# Side-chain swaps in a minibinder against a DinB-like protein

The target was a bacterial DinB-like domain-containing protein, possibly represented here by a single domain.

Target sequence: MEITSVKGFLDYYEKVRERTNRLLSVVQPEHLEFTYKSGKYTVADQIRHIATIERYMYGETISGRRSAYPGCGKDLADGYDTIIKYFNELHHQTIEIISQFSNEDLNKKCLTPANVQITIWKWLRAMVEHEIHHRGELYIYLNLLGVETPPLYGFSAEKVQKISITL

Starting minibinder, 80 residues: DFLDLFDDVDEDNSSNSNENRAALGALYFFLFGDSSPRSAASGEGLDDDERRTLRRIRELAESSGSSDDEFLADFLRQFQ

Computed backbone of the complex, before any changes:
């Protein structure tokens, strides 16, 4: 998807986020610390990771600052209500940042944490893909826990899933 | 070897060194992985796809003249 307008992007992004929030609504407090293997993110880590990458990596780099990613651990938000509030708060801050951009700003470049440039609209597309990817992992986590999940549009076969092979 | 996401970076830059590509690979691994940066640096709990990806990243870093096996750990430290 090529992104040509800030308003068009924000409308799209909110639809993606609504579907993510629908999935999060079936998460229960007893699910939060589940992981399928030691060293892997928990359910709660995944939720915090989406939020902190959105706000502190993408939000900062599109603004011309360095990433200030603080991690995704319990120290940031612990407990279901606190995690959801944190998730929503960071989203609103990110939306506020993006809402200040002009359509022309979308064609300017920003510097990634890898010290290479990318066009801002491409970086924003990557931000949405990041959320969709981790939402797909959460869908799998909830399936492993036996939780009935709400209908979502299909996770693209072309998007990275844990079982997809990339080199 | 990397997802199409980072093909966009190649389009936006006049040239990319193997060091830059190794850093992009590490960034991609971090963003789309489900292992903590600490676990990724240690190798603990990694699946076969993760190990293959990290091996490729280390190979790119080595071909850029780096002899430091700590490249990946150093890069991932910014996301700990």
């Amino acid at each position: 998807m090529e992104i040509t307008s800030v308003k068009g992007f924000l409308d799209y992004y909110e639809k993606v986020r609504e579907r993510t929030n629908r999935l999060l609504s079936v998460v229960q407090p007893e699910h939060l610390e589940f992981t399928y293997k030691s060293g892997k993110y928990t359910v709660a880590d995944q939720i915090r990771h989406i939020a902190t990458i959105e706000r502190y990596m993408y939000g900062e780099t599109i603004s011309g600052r360095r990433s200030a990613y603080p991690g995704c651990g319990k120290d940031l938000a612990d407990g279901y209500d606190t995690i959801i509030k944190y998730f929503n708060e960071l989203h609103h801050q990110t939306i506020e940042i993006i809402s200040q951009f002009s359509n022309e700003d979308l064609n300017k470049k920003c510097l990634t944490p890898a010290n290479v440039q990318i066009t801002i609209w491409k970086w924003l597309r990557a931000m949405v893909e990041h959320e969709i990817h981790h939402r797909g992992e959460l869908y799998i986590y909830l399936n492993l826990l036996g939780v009935e999940t709400p209908p979502l549009y299909g996770f693209s076969a072309e998007k990275v899933q844990k079982i997809s092979i990339t080199l | 070897d990397f997802l199409d996401l980072f093909d966009d970076v190649d389009e936006d830059n006049s040239s990319n060194s193997n060091e830059n590509r190794a850093a992009l690979g590490a960034l991609y691994f971090f963003l789309f992985g489900d292992s903590s940066p600490r676990s990724a640096a240690s190798g603990e709990g990694l699946d076969d796809d993760e190990r293959r990806t990290l091996r490729r990243i280390r190979e790119l870093a080595e071909s850029s003249g780096s002899s430091d096996d700590e490249f990946l750990a150093d890069f991932l430290r910014q996301f700990q």

The site on the target had three parts: a loop running from Y36 to Y41; a helical face bearing I53, M57 and the histidines H49, H130, H133 and H134; and a largely nonpolar stretch from P113 to I118, followed by the basic K122 and R125. All structures and outcomes here were computed by a predictive model, not measured in an assay. Each design made one swap in the binder and was compared with the running best from which it came.

## 1. A73R

The swap A73R, in binder helix 5, was predicted to be tolerated, with no clear gain. Neither alanine nor arginine kept steady contact with the target, which suggested room for a long, charged side chain away from the interface. Contacts elsewhere shifted to little net effect, and the starting design remained the running best.

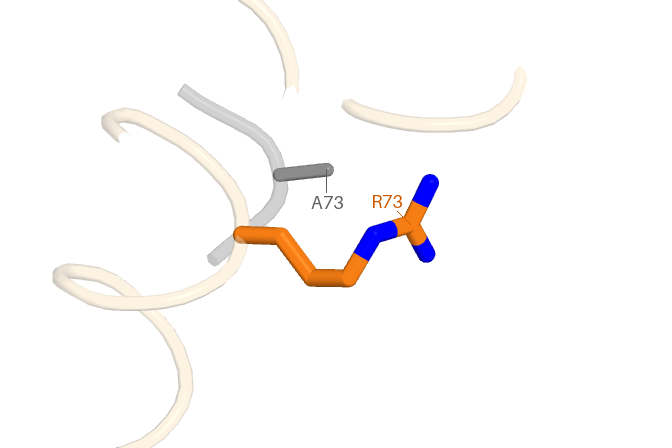
The binder's A73R swap, with the old side chain gray and the new one orange; target residues, blue in close-ups, are too distant to appear here. The close-ups each come from a single predicted structure, whose polar contacts are dashed; the text follows the consensus of the predictions, so the two can differ.

## 2. N20D

In helix 2, N20D was predicted to weaken binding severely. The asparagine had rested against target V116, whereas the aspartate variant could not be placed with confidence. The two side chains are similar in shape, so the likely cost was a charge beside a nonpolar surface. N20 stayed.

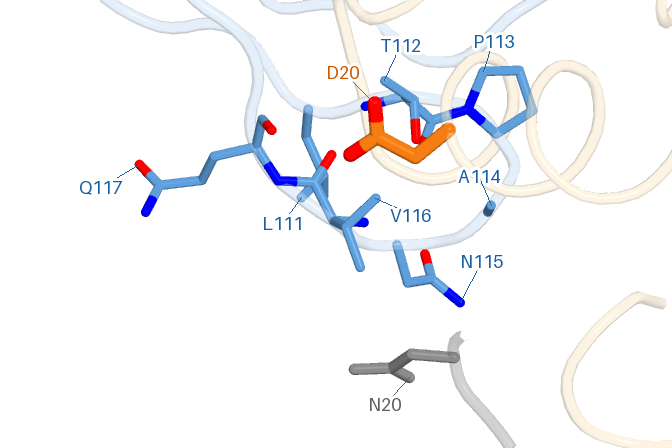
N20D overlaid on the earlier pose, with target residues L111 to Q117.

## 3. D12L

The loop swap D12L was predicted to be highly damaging and was discarded. The aspartate had formed a salt bridge with target K122, hydrogen-bonded to T119 and lain against K109 and I118. With leucine, no reliable binding arrangement emerged, plausibly because a hydrocarbon side chain can supply neither the charge nor the hydrogen bonds.

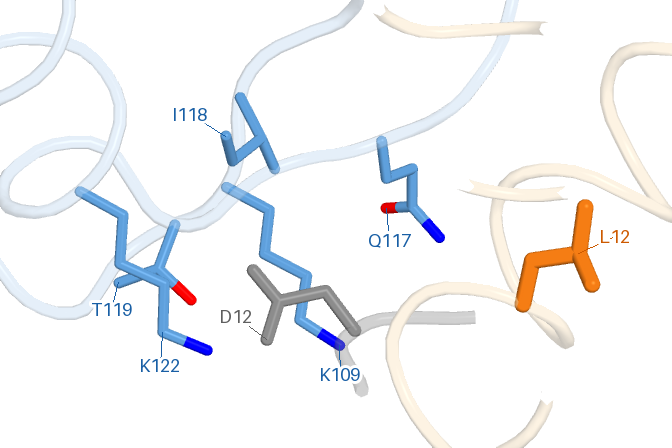
D12L overlaid on the earlier pose, among target K109, I118, T119 and K122.

## 4. E11L

Much weaker binding was predicted for E11L, in the same loop. The glutamate had paired with target K122, and the leucine variant's position on the target was uncertain. This suggested that acidic partners for that lysine helped to locate the loop. E11 was retained.

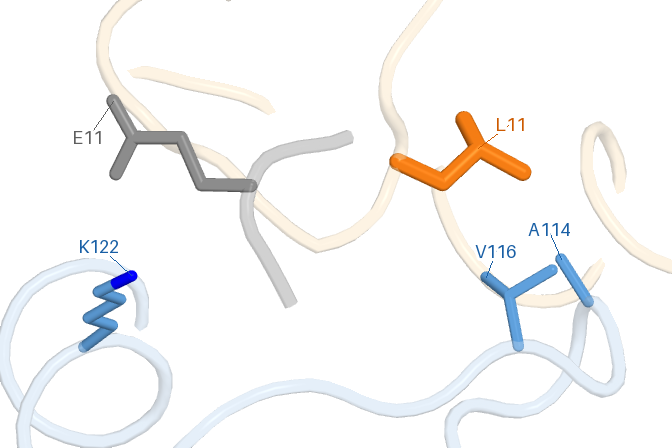
E11L overlaid on the earlier pose, near target A114, V116 and K122.

## 5. A41L

A41L, in helix 3, was predicted to be advantageous and became the running best. Neither side chain touched the target consistently. Nearby, binder E44 gained a hydrogen bond to target S38 and the backbone of binder S35 gained one to target Y41, while binder S36 lost its backbone bond to target G39. Leucine may have altered how this segment sat, but no direct contact explained the gain.

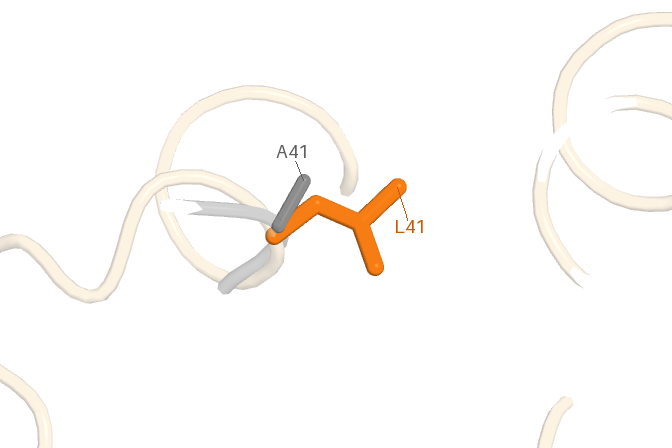
A41L in the binder, with no target residue near enough to draw.

## 6. F32A

Trimming a helix 2 side chain with F32A was predicted to weaken binding greatly. The phenylalanine had lain against target H130 and H133, with a backbone hydrogen bond to H133. The alanine variant yielded no dependable complex, probably because a methyl group could not cover the histidines as an aromatic ring had. F32 was kept.

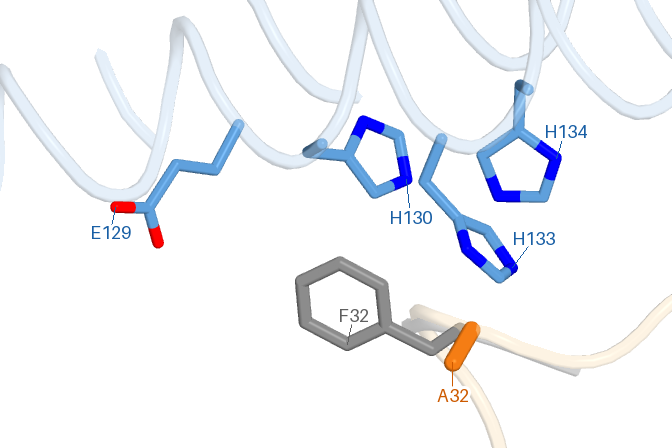
F32A beside target E129, H130, H133 and H134.

## 7. S35D

S35D, in the loop after helix 2, was predicted to be severely damaging and was set aside. The serine had hydrogen-bonded to target G39 and K40 and, through its backbone, to Y41. Although aspartate might seem a natural partner for lysine, the variant had no well-defined placement. A larger, charged group may have fitted poorly into this close network.

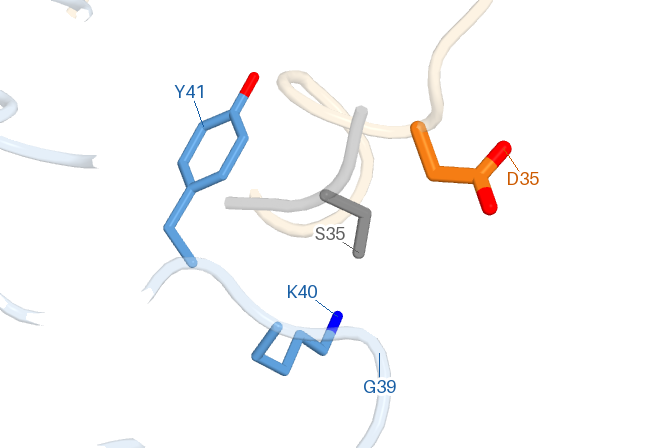
S35D overlaid on the earlier pose, with target G39, K40 and Y41.

## 8. S39T

Predicted binding was essentially unchanged by S39T in helix 3. Serine had only grazed target G39, whereas threonine, with its extra methyl group, settled against it. Binder V9 regained contact with target V116, but binder D34 lost contact with target Y36. The A41L design remained the running best.

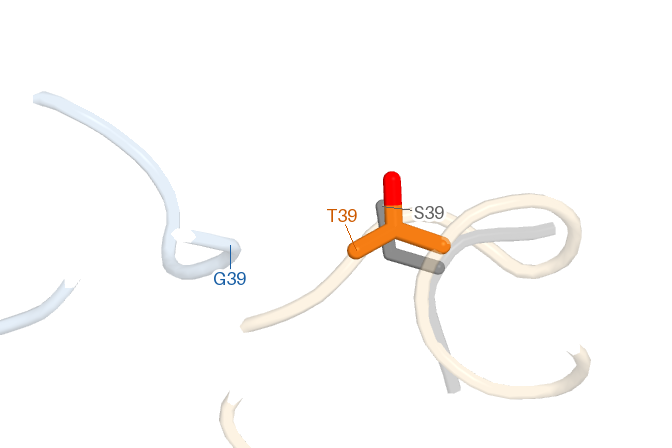
S39T next to target G39.

## 9. N20I

The helix 2 swap N20I was predicted to be highly damaging. Isoleucine might have suited the asparagine's nonpolar neighbour, target V116, yet the complex could not be modelled reliably. Since both a charged and a hydrophobic replacement fared badly, the position seemed to favor a small, neutral, polar side chain, although the V116 contact alone did not explain why. N20 again stayed.

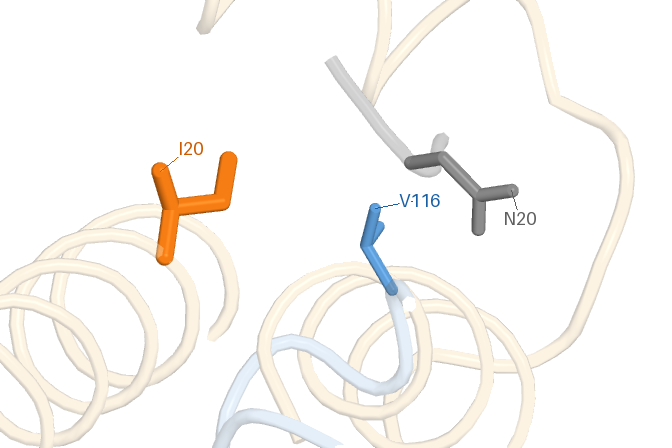
N20I overlaid on the earlier pose, beside target V116.

## 10. D34P

D34P, just after helix 2, was predicted to strengthen binding and joined A41L in the running best. The aspartate had made a salt bridge with target K40 and a hydrogen bond to Y36, but it also sat near the like charge of target E137. Proline gave up both bonds while still leaning on K40 and keeping the backbone hydrogen bond with target Y41. Relief of repulsion, perhaps with a stiffer loop, may have outweighed the losses.

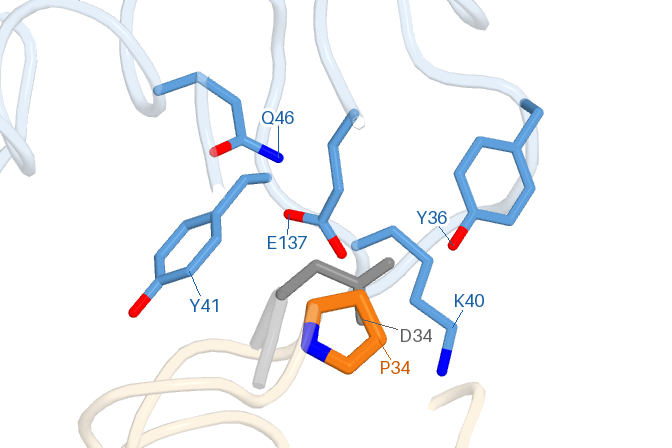
D34P among target Y36, K40, Y41, Q46 and E137.

## 11. G45A

Adding a methyl group through G45A, in the loop after helix 3, was predicted to weaken binding sharply. The glycine backbone had hydrogen-bonded to target K37 and K40; with alanine, the binder's placement became uncertain. Those bonds may have required a conformation or a close approach that only glycine readily allows. G45 was retained.

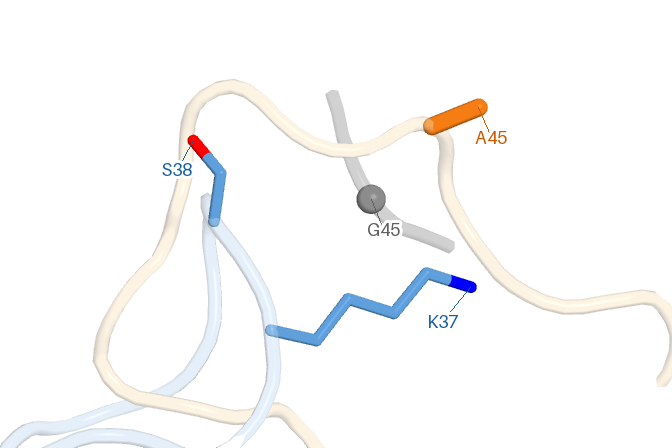
G45A overlaid on the earlier pose, with target K37 and S38.

## 12. A23Y

A23Y, in helix 2, was predicted to be very damaging and was not kept. Tyrosine still met target A114, as alanine had. However, binder V9 lost contact with target I118, and binder D12 lost a hydrogen bond to target T119 and its salt bridge with K122. The bulky ring may have disturbed the seating of that neighbouring loop.

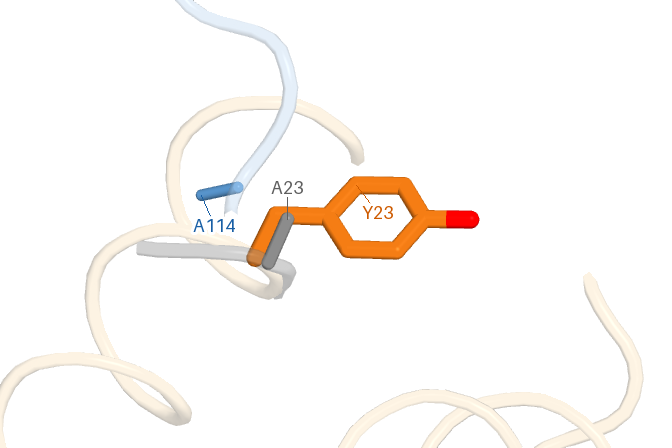
A23Y beside target A114.

## 13. S35V

The loop swap S35V was predicted to weaken binding, so serine stayed. Valine replaced the hydrogen bond to target K40 with nonpolar contact and gained a backbone hydrogen bond to target Y41. The setback was less severe than with aspartate, but both results pointed to a preference for serine's small size and hydroxyl group.

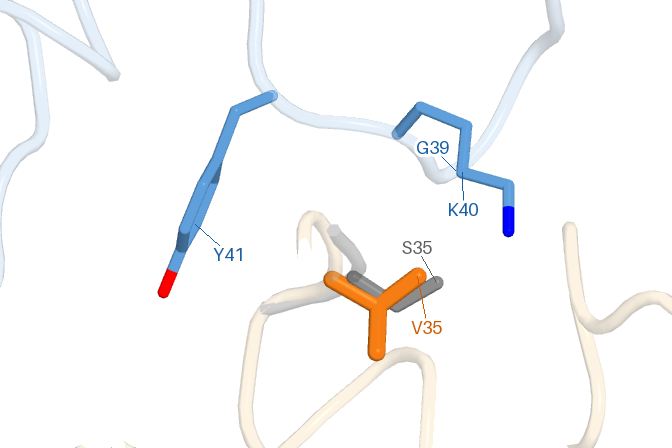
S35V with target G39, K40 and Y41.

## 14. D68P

Stronger binding was predicted for D68P, in helix 5, which was carried forward with A41L and D34P. Neither residue had a lasting contact with the target, and binder S36 lost its contact with target Y41, so the interface did not explain the improvement. An effect of proline on the binder's own shape was one possibility.

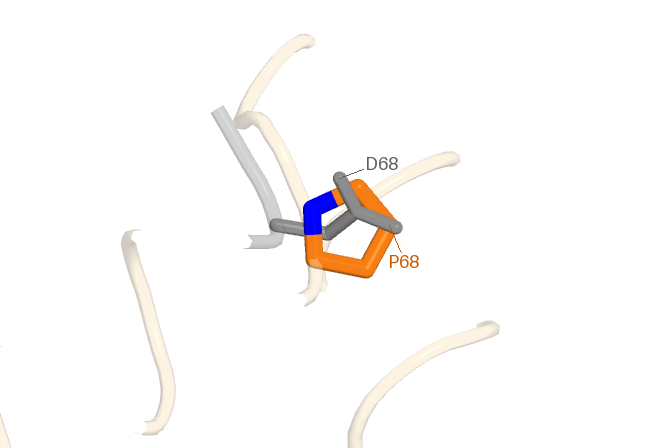
D68P in the binder, with no target residue within drawing range.

## 15. D8F

D8F, in the loop after helix 1, was predicted to be tolerated and left the running best unchanged. Aspartate had touched target K122 and formed a salt bridge with R125. Phenylalanine instead lay against target T112, V116 and I118, while binder V9 lost its contact with V116. New nonpolar contact apparently offset what was given up.

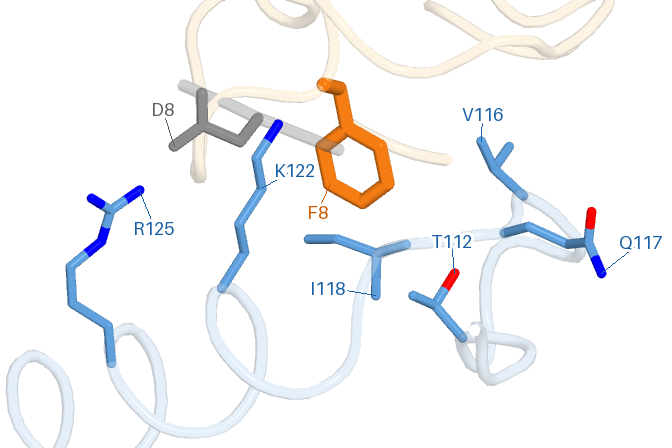
D8F among target T112, V116, I118, K122 and R125.

## 16. D8L

At the same position, D8L was predicted to be neutral and was not adopted. Leucine stayed against target K122 and added a backbone hydrogen bond to it, but lost the salt bridge with target R125. Together with D8F, this suggested that the bridge was replaceable.

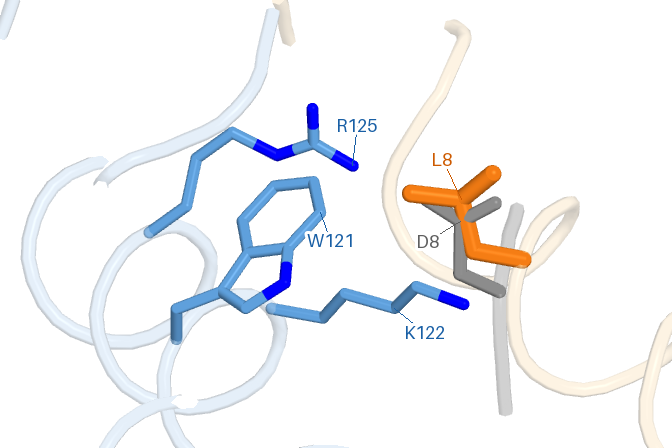
D8L near target W121, K122 and R125.

## 17. F30P

F30P, in helix 2, was predicted to be severely damaging and was rejected. The phenylalanine had nestled against target H49, I53 and Y69, and the proline variant had no trustworthy placement. Proline both removes the ring and tends to distort a helix; either could have been responsible.

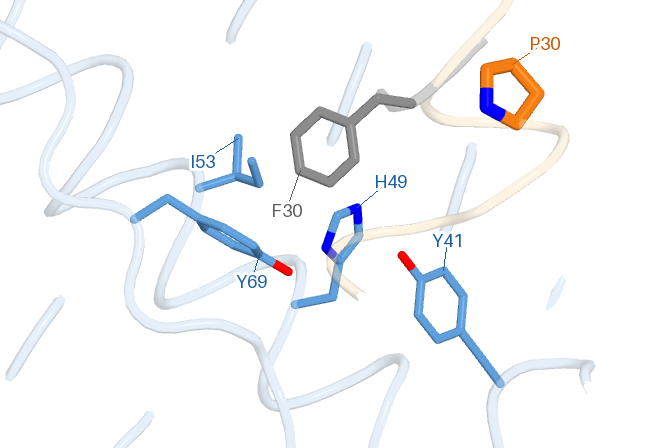
F30P overlaid on the earlier pose, with target Y41, H49, I53 and Y69.

## The overall best and the target's preferences

The best design combined A41L, D34P and D68P. Its interface was modelled with confidence, and its predicted binding was far better than that of the start.

Final sequence: DFLDLFDDVDEDNSSNSNENRAALGALYFFLFGPSSPRSALSGEGLDDDERRTLRRIRELAESSGSSPDEFLADFLRQFQ

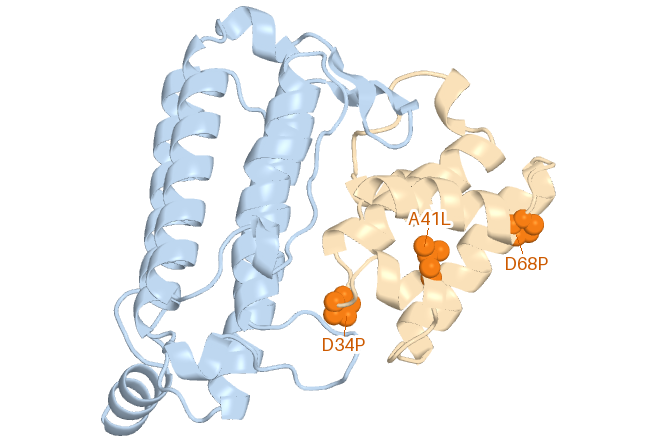
The final complex, with the target pale blue, the binder pale orange and the side chains that differ from the start as orange spheres.

The predictions favored large hydrophobic side chains on the target's histidine-rich face, supplied by binder F30, L31 and F32, although L31 was never varied. Along target P113 to V116, binder L24, L27, F75 and F79, also untested, provided nonpolar cover. Beside them, binder position 23 favored alanine over a bulky ring, and position 20 favored its neutral amide.

At the target's Y36 to Y41 loop, the predictions favored compact, uncharged residues at three binder positions: proline at 34, near the acidic target E137, serine at 35 and glycine at 45. Near target K122, they preferred acids to leucine at binder positions 11 and 12, though D12 was no longer among the final contacts. Binder position 8 accepted acidic, aliphatic and aromatic side chains, while L41 and P68 seemed to help indirectly.

On these predictions, the swaps to avoid were those that stripped the aromatic rings from binder positions 30 and 32, enlarged positions 23, 35 or 45, exchanged N20 for an acidic or hydrophobic residue, or removed the acids at 11 and 12.